Substitutions at the interface of a nanobody

The target was ADP-ribosyl cyclase/cyclic ADP-ribose hydrolase from Vitis, possibly a single domain of it.

Target sequence: MASSSTLKASSSTSNCDGYNYHVFLSFRGEDTRQTFTGHLYANLVARGIHTFRDDEELEKGGDIASDLSRAIEESKIFIIIFSKHYADSKWCLNELVKIIDCMTEKKSVVLPVFYHVEPTDVRNQGGSFKDAFLEHAKDADQEKKKKIETWKNALKIAANLSGFHLQNQ

Starting nanobody, numbered sequentially: QVQLVEYGGGSVQAGGYLRLSCVASGSILSILRAGWYRQAPGKERELVASIRFSGRIYYADSVKGRFTISRDNAKNTVYLQMNSLKPEDTAVYYCAAIILSPGIPEYWGQGTQVTVSS

This is the structural model for those sequences.
Amino acid sequence: MASSSTLKASSSTSNCDGYNYHVFLSFRGEDTRQTFTGHLYANLVARGIHTFRDDEELEKGGDIASDLSRAIEESKIFIIIFSKHYADSKWCLNELVKIIDCMTEKKSVVLPVFYHVEPTDVRNQGGSFKDAFLEHAKDADQEKKKKIETWKNALKIAANLSGFHLQNQ
Amino acid sequence: QVQLVEYGGGSVQAGGYLRLSCVASGSILSILRAGWYRQAPGKERELVASIRFSGRIYYADSVKGRFTISRDNAKNTVYLQMNSLKPEDTAVYYCAAIILSPGIPEYWGQGTQVTVSS
């Protein structure tokens, strides 16, 4: 059955196949909302591709926890847009951990995009990623230190997947 | 080039306990998911417990409250603590893990026998 989504409706209900999203965008709004990610989102939507845009700034004000969990569980493709300030955001890092869980549970496709950042800096927490983790580590207790290690490992995993580097096309 | 080896199987009386270990060796970048499966003679292999990258855990209903899965990432080791063992827990226990290498292949151990006698 074809998707029942219409151009006029803000989808607040599941369609009849129990499927809401083809693509999930994970990104740091500060870096790319108005540029790369904004254009990517608009083009996907214009092509009728059901796309979730997880924008931390927009989600702070709503009942979003169950919507986010559902969006992750129901997406076929995750596009992770790594940018200069991505790892500054605990929201982005926690989300990445959930995406990795989903990847191994559902064999979802995860596509890293390295937007003006080096894949090696993401993989090894260099450059701006190093600065982010120095900040996260300040006054960290044992629980936070474990979370930081999980975040670093999540970045390493994502950076070892096949993806796109937008400096060297 | 990754190998999984199970340790800790054996024979015990009902009500006893065993601790299984699964040691991953080789070029291991990260363990993305690990689990314990079992297969009794004449039955299909079943998932007993698993642990996700985030640390979220699953248990089969038949072992909830009696078995505990855990991991030690520094040692690339996954454990299954089996308490209050019953004869119906008798099976070959297998470790399986999804481990980061080029791709995300799944690896399986050779299995270890657990026998619980009345």
């Amino acid at each position: 059955m074809a998707s029942s989504s219409t151009l006029k409706a803000s989808s607040s209900t599941s369609n009849c196949d129990g499927y809401n999203y083809h693509v999930f965008l994970s990104f740091r709004g500060e870096d790319t909302r108005q540029t790369f990610t904004g254009h990517l989102y608009a083009n996907l939507v214009a092509r009728g591709i059901h796309t979730f845009r997880d924008d931390e700034e927009l989600e702070k004000g709503g009942d979003i926890a169950s919507d986010l969990s559902r969006a992750i569980e129901e997406s076929k493709i995750f596009i992770i847009i790594f940018s200069k300030h991505y790892a500054d955001s605990k929201w982005c890092l926690n989300e990445l951990v959930k995406i990795i869980d989903c990847m191994t549970e559902k064999k979802s496709v995860v596509l890293p995009v390295f937007y003006h950042v080096e894949p090696t800096d993401v993989r090894n927490q260099g450059g701006s990623f190093k600065d982010a983790f120095l900040e996260h580590a300040k006054d960290a207790d044992q629980e936070k230190k474990k979370k930081i290690e999980t975040w670093k490992n999540a970045l390493k995993i994502a950076a070892n997947l096949s993806g796109f580097h937008l400096q060297n096309q | 080039q990754v190998q999984l080896v199970e340790y800790g199987g054996g024979s015990v009386q009902a009500g006893g306990y065993l601790r299984l270990s699964c040691v991953a060796s080789g070029s291991i970048l990260s363990i993305l998911r690990a689990g314990w499966y079992r297969q009794a003679p004449g039955k299909e292999r079943e998932l007993v417990a698993s642990i996700r990258f985030s640390g979220r855990i699953y248990y089969a209903d038949s072992v909830k409250g009696r078995f505990t899965i855990s991991r030690d990432n520094a040692k690339n080791t996954v454990y299954l603590q089996m308490n209050s063992l019953k004869p119906e827990d008798t099976a070959v226990y297998y470790c399986a893990a999804i481990i980061l290498s080029p791709g995300i292949p799944e690896y399986w151990g050779q299995g270890t026998q657990v026998t619980v006698s009345s």

Every structure and binding outcome described here was computed rather than measured.

The first round tested Leu100Ile in CDR3, where leucine lay against target Ile157 and Asn160. Versus the starting template, the variant was predicted to be a far weaker binder. Isoleucine kept only Ile157, and binder Leu29 traded its backbone hydrogen bond to target Lys156 for contact with Asn160. Branching nearer the backbone probably fitted this helical surface poorly.

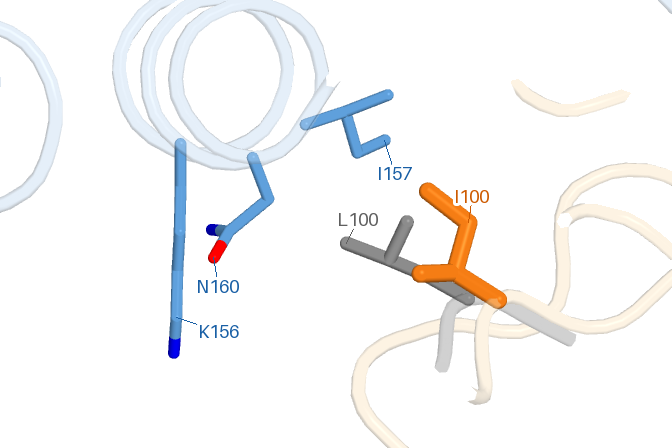
Leu100Ile beside target Lys156, Ile157 and Asn160, with the old side chain gray, the new one orange and target residues blue. In every panel, a dashed line is a polar contact in that particular model; the discussion ignores those that don't recur across predictions.

Round two tested Ser54Tyr+Leu100Val. Ser54, in CDR2, hydrogen-bonded to target Asp101 through both backbone and side chain, while Leu100 touched target Ile157 and Asn160. The variant showed much poorer predicted binding and could not be placed reliably. Either the bulky tyrosine or the shorter valine might have been responsible.

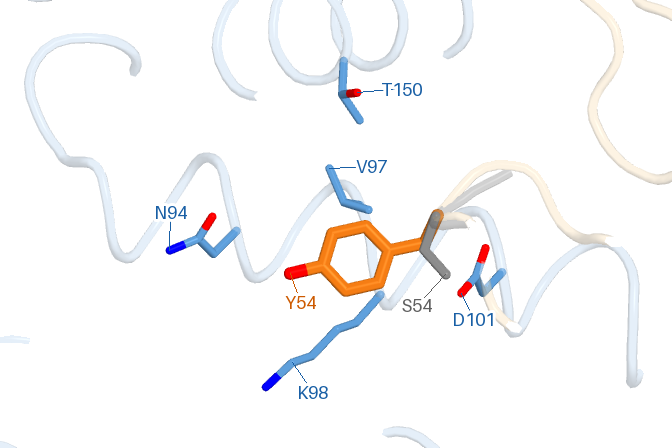
Ser54Tyr, overlaid on the template's pose, near target Val97, Lys98 and Asp101.

Round three made Leu29Ile+Ser30Met in CDR1, where the Leu29 backbone bonded to target Lys156 and Ser30 touched target Ile157. The modelled grip tightened, and this variant became the template. Ile29 only grazed the target, but Met30 lay across Asn153, Lys156 and Ile157. Its long, nonpolar side chain plausibly buried more surface, although neither substitution was tested alone.

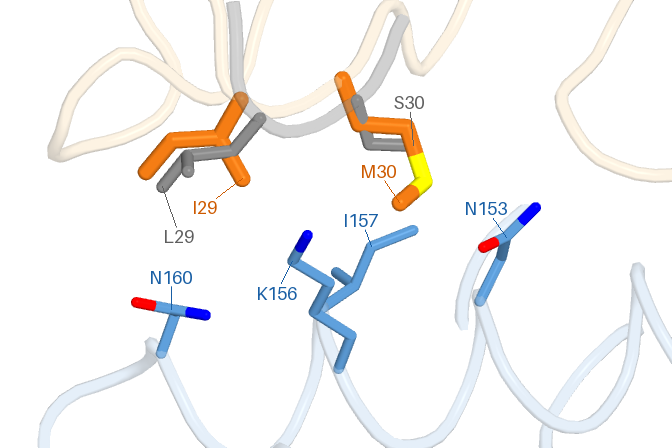
Leu29Ile+Ser30Met beside target Asn153, Lys156, Ile157 and Asn160.

Round four tested Ile29Gln+Phe53Tyr. Ile29 brushed target Lys156 and Asn160, while Phe53 of CDR2 nestled among target Val97, Ile100, Thr150, Asn153, Ala154 and Ile157. Carrying both substitutions, the binder was predicted to bind far worse than the template. Tyr53 kept those neighbours and added hydrogen bonds to the backbone of Thr150 and Ala154, while Gln29 skimmed Lys156. Burying a hydroxyl may have cost more than its bonds repaid, though glutamine could share the blame.

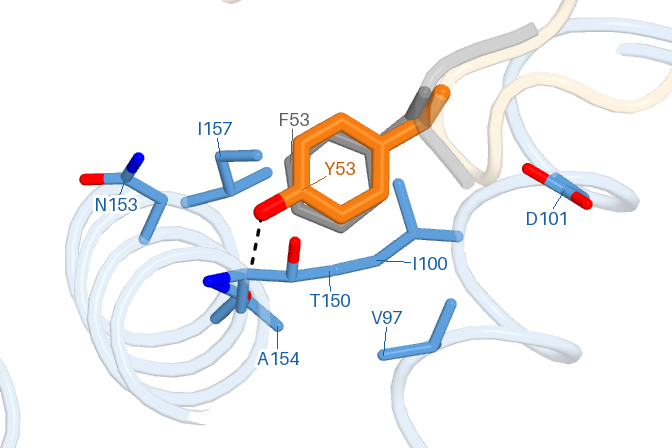
Phe53Tyr among target Val97, Ile100, Thr150, Ala154 and Ile157.

Round five tested Arg52Leu in CDR2, where arginine rested on target Asp101 and formed a salt bridge with target Glu105. Versus the template, the variant was probably the stronger binder in the models, and it was carried forward. Leucine still touched Asp101, but both Arg52's salt bridge and binder Arg33's were gone. The contacts did not readily explain the gain; perhaps two arginines had crowded one glutamate.

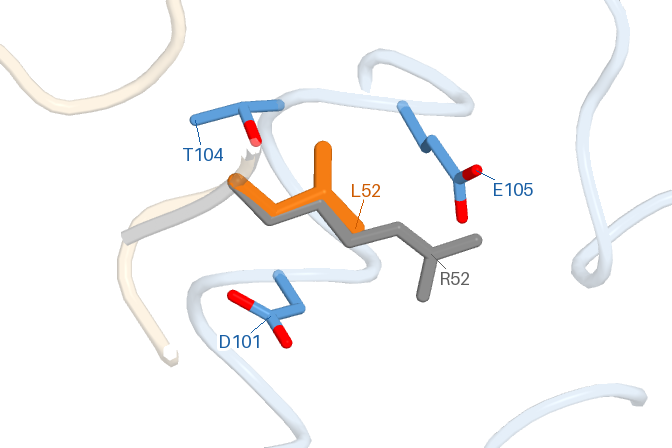
Arg52Leu near target Asp101, Thr104 and Glu105, with the old binder overlaid on the new pose.

Round six made Arg33Lys+Ile57Thr. Arg33, in CDR1, touched target Thr104, while Ile57, in CDR2, had no lasting contact. The variant showed better predicted binding and became the template. In a shifted pose, Lys33 formed a salt bridge with Glu105 and touched Thr104 and Leu7. Binder Ile98 also reached Leu7, and framework Tyr37 bonded to the backbone of target Thr6, although Leu100 left Asn160. The restored charge pair was a plausible cause, but Thr57, still away from the target, could have acted indirectly.

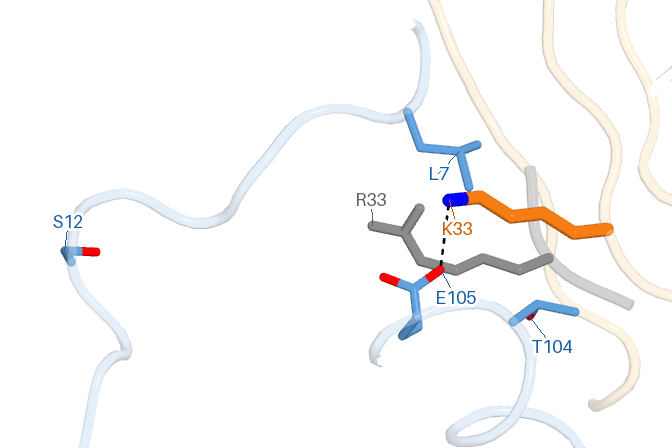
Arg33Lys beside target Leu7, Thr104 and Glu105.

Round seven tested Ile29Asn+Arg56Gly. Ile29 now rested on target Lys156 and Asn160, and Arg56 of CDR2 grazed target Asp101. The predicted grip loosened. Neither new residue held a steady contact, so lost nonpolar packing at 29, or a more flexible loop at 56, may have mattered.

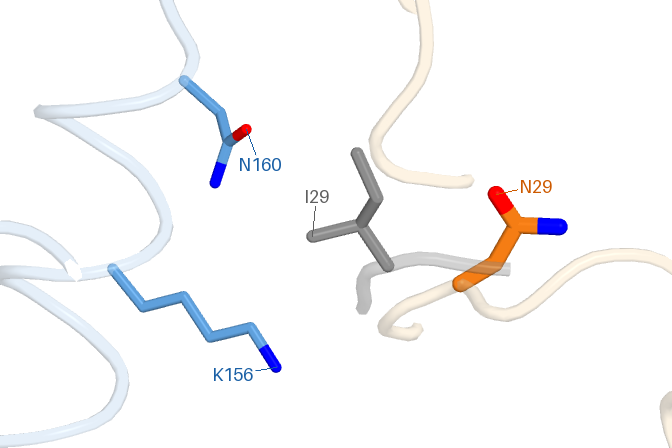
Ile29Asn near target Lys156 and Asn160.

Round eight made Ser54Asn+Arg56Tyr, replacing a hydrogen-bonding partner of target Asp101 and a residue that only brushed it. With this pair, the binder was expected to bind far worse than the template. No dependable pose emerged. Asparagine may not have reproduced serine's close bonding geometry, but tyrosine's part could not be separated.

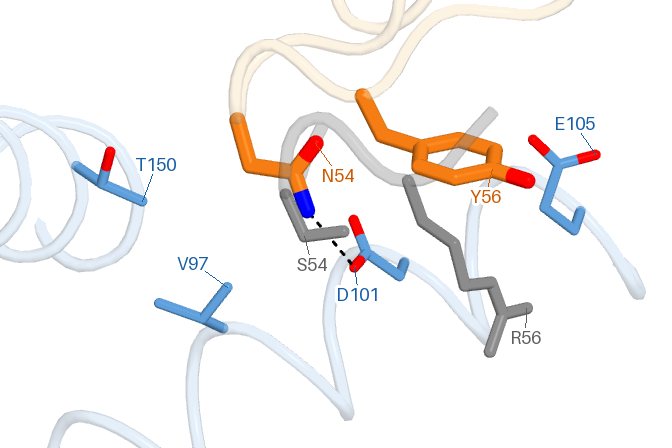
Ser54Asn+Arg56Tyr near target Val97, Asp101, Glu105 and Thr150.

Round nine tested Lys33Asn, at the lysine that touched target Leu7 and Thr104 and paired with Glu105. Versus the template, the variant was predicted to be the weaker binder. Asparagine kept only Thr104, the pose moved, and binder Tyr37 and Ile98 let go of the target's N-terminal loop. This suggested that lysine's reach and positive charge helped hold the arrangement together.

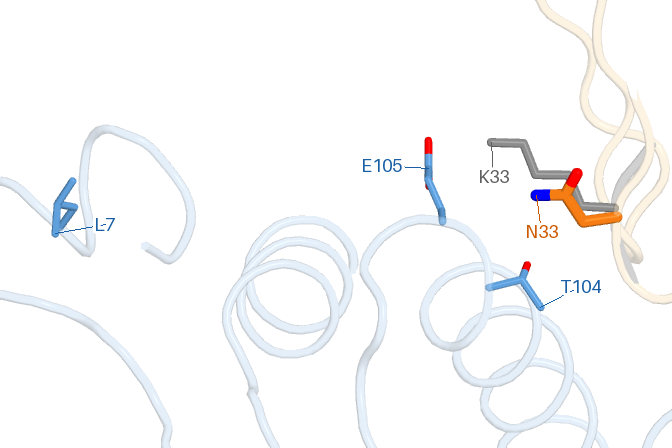
Lys33Asn near target Leu7, Thr104 and Glu105.

Round ten made Ile29Val+Ser54Gly, at residues that respectively lay on target Lys156 and Asn160 and bonded to target Asp101. The variant showed poorer computed binding. Valine kept isoleucine's partners, but glycine retained only the backbone bond to Asp101, and binder Tyr37 lost its bond to Thr6. The missing serine hydroxyl was a likely, though unisolated, cause.

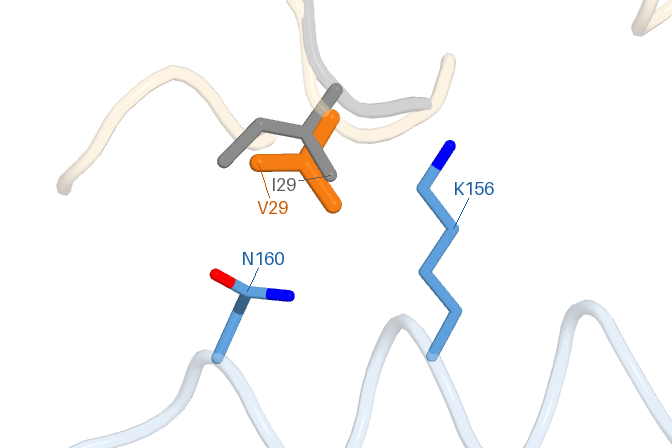
Ile29Val beside target Lys156 and Asn160.

Round eleven tested Ile29Tyr+Ile98Val. Ile29 touched target Lys156 and Asn160, and Ile98 of CDR3 touched target Leu7 and Thr104. The modelled grip loosened sharply. The pose shifted, Tyr29 found no stable partner, and Val98 scarcely reached Thr104. Contacts with Thr6 and Leu7 also vanished, suggesting that one or both isoleucines helped seat the binder.

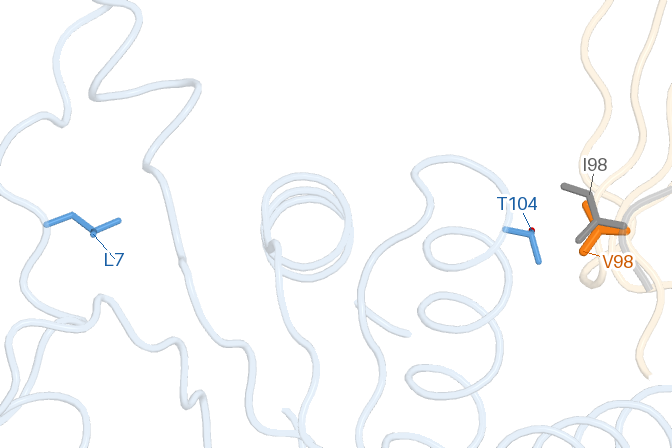
Ile98Val near target Leu7 and Thr104.

Round twelve made Met30Tyr+Ser54His. Met30 lay on target Asn153 and Ile157, and Ser54 bonded to target Asp101. Carrying these substitutions, the binder was predicted to bind worse than the template. Tyr30 hydrogen-bonded to Asn153, and His54 touched Val97 and Thr150 and bonded to Asp101, though no longer through its backbone. The rings may have displaced the binder, since the pose moved and Ile29, Lys33 and Tyr37 all lost contacts.

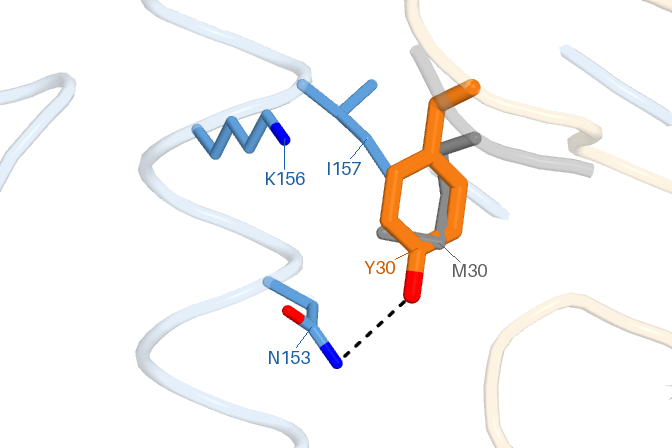
Met30Tyr beside target Asn153, Lys156 and Ile157.

Round thirteen tested Arg56Lys+Tyr58Val in CDR2, where Arg56 skimmed target Asp101 and Tyr58 made no consistent contact. Versus the template, the variant was probably about as good a binder in the models, and the template was kept. Lys56 likewise skimmed Asp101 and Val58 stayed clear, although binder Tyr37 lost its bond to Thr6. Both substituted positions appeared peripheral.

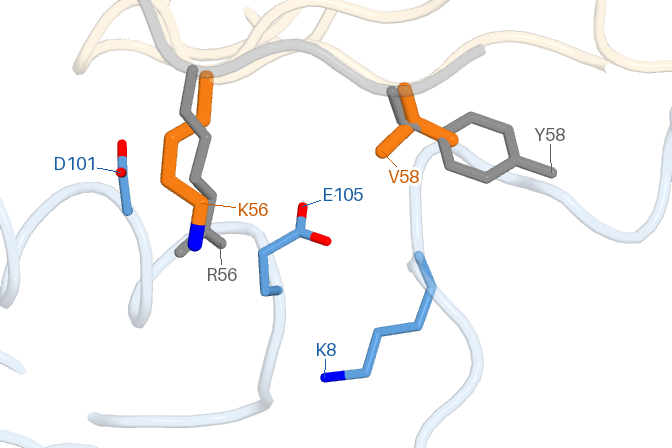
Arg56Lys+Tyr58Val near target Lys8, Asp101 and Glu105.

Round fourteen tested Leu32Trp in CDR1, where leucine sat against target Thr104 and Ile157. The variant showed far poorer predicted binding, and its position on the target was uncertain. The large indole ring probably could not fit the space that leucine filled.

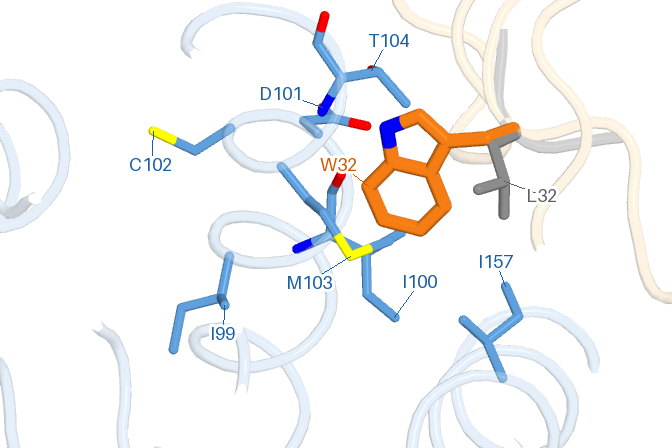
Leu32Trp, overlaid on the template's pose, near target Ile100, Met103, Thr104 and Ile157.

Round fifteen made Phe53Leu+Ser54Gly, at the ring lodged between the target's helices and the serine bonded to target Asp101. The computed grip loosened greatly. Leucine kept Ile100, Ala154 and Ile157 but lost Val97, Thr150 and Asn153, and glycine offered only a backbone bond. Ser54Gly had accompanied a milder loss in round ten, which suggested that an underfilled pocket added to the damage.

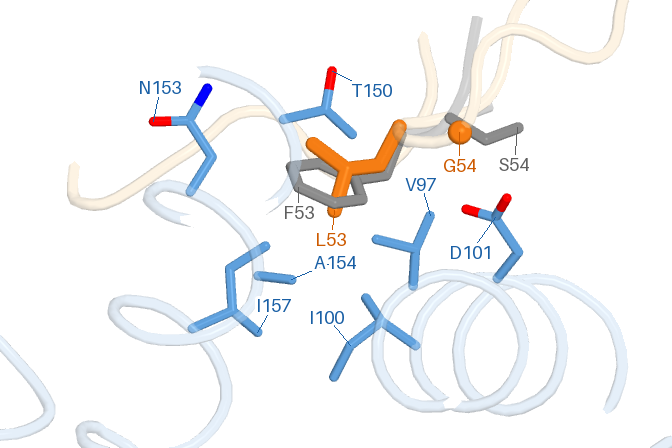
Phe53Leu+Ser54Gly among target Val97, Ile100, Asp101, Ala154 and Ile157.

Round sixteen tested Tyr58Trp, at a position with no regular target contact. Carrying tryptophan, the binder was predicted to bind much like the template, which was retained. Trp58 lay against target Ser12 and Thr13 and bonded to the Ser12 backbone, and other binder residues gained contacts nearby. This serine-rich N-terminal stretch may be too flexible to reward the additions.

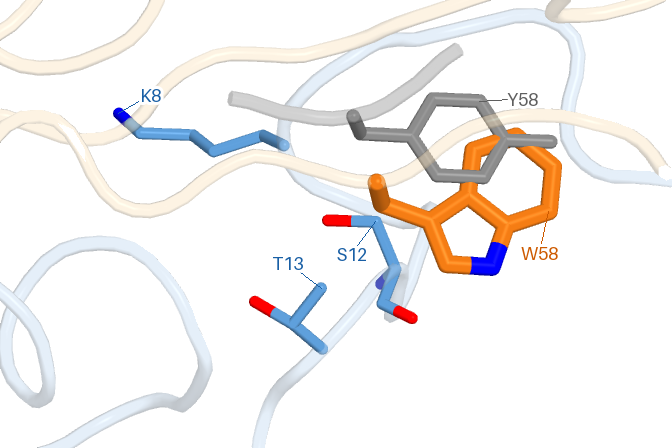
Tyr58Trp near target Lys8, Ser12 and Thr13.

Round seventeen tested Arg56Ile, replacing the arginine that brushed target Asp101. Versus the template, the variant was expected to be a roughly equal binder and was not adopted. Isoleucine brushed the same aspartate, so a positive charge there seemed dispensable.

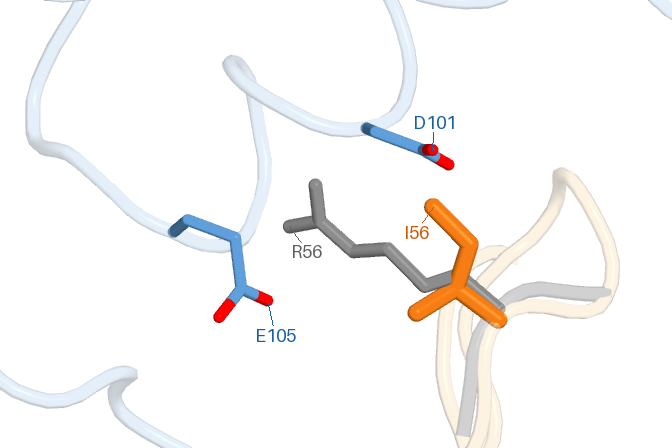
Arg56Ile near target Asp101 and Glu105.

Round eighteen tested Leu52Ile, where leucine now rested on target Asp101 and Glu105. The variant showed much poorer predicted binding. Isoleucine kept only Asp101, binder Phe53 lost its backbone bond to that residue, and binder Ile29 and Lys33 lost packing contacts. Branching beside the backbone probably disturbed the loop, so hydrophobicity alone did not suffice.

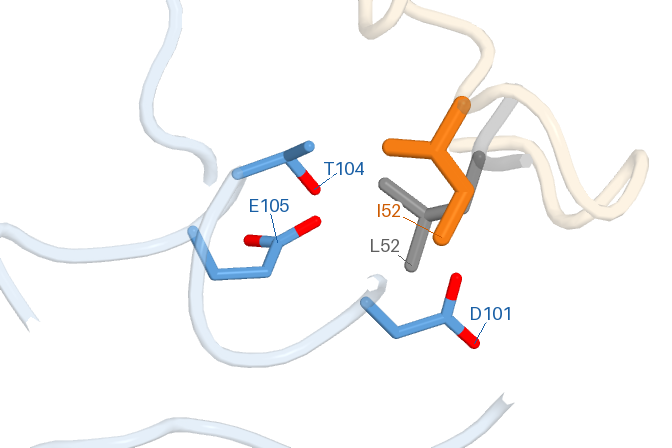
Leu52Ile near target Asp101, Thr104 and Glu105.

The best design was the template from round six, carrying Leu29Ile+Ser30Met+Arg33Lys+Arg52Leu+Ile57Thr. Its interface was modelled with confidence, and it was predicted to bind far better than the starting nanobody.

Final sequence: QVQLVEYGGGSVQAGGYLRLSCVASGSIIMILKAGWYRQAPGKERELVASILFSGRTYYADSVKGRFTISRDNAKNTVYLQMNSLKPEDTAVYYCAAIILSPGIPEYWGQGTQVTVSS

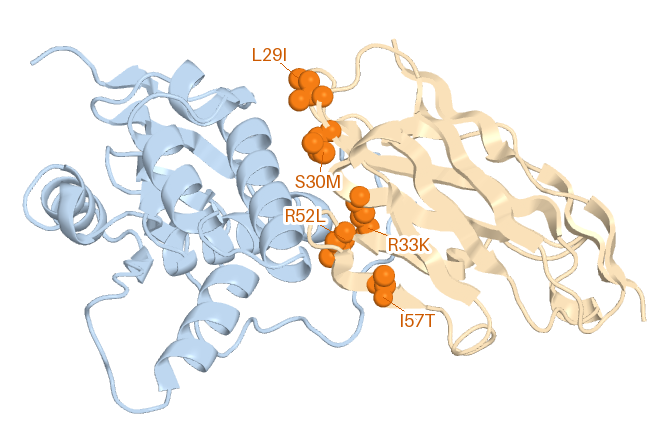
The final complex, with the target pale blue, the binder pale orange and side chains that differ from the start as orange spheres.

The predictions favored a binder that fitted closely against the target's helices. Phe53 filled the pocket around target Val97, Ile100, Ala154 and Ile157, and small, polar Ser54 bonded to target Asp101, although both were only tested alongside other substitutions. Leucine was preferred at binder positions 32, 52 and 100, and a long, positive lysine at 33, opposite target Glu105. Nonpolar Ile29, Met30 and Ile98 completed the packing, while positions 56 and 58 tolerated several side chains.

The predictions argued against isoleucine at 52 or 100, tryptophan at 32 and a short, neutral residue at 33, and less directly against replacing Phe53 or Ser54. Extra hydrogen bonds, or more contact with the target's N-terminal loop, did not by themselves improve predicted binding.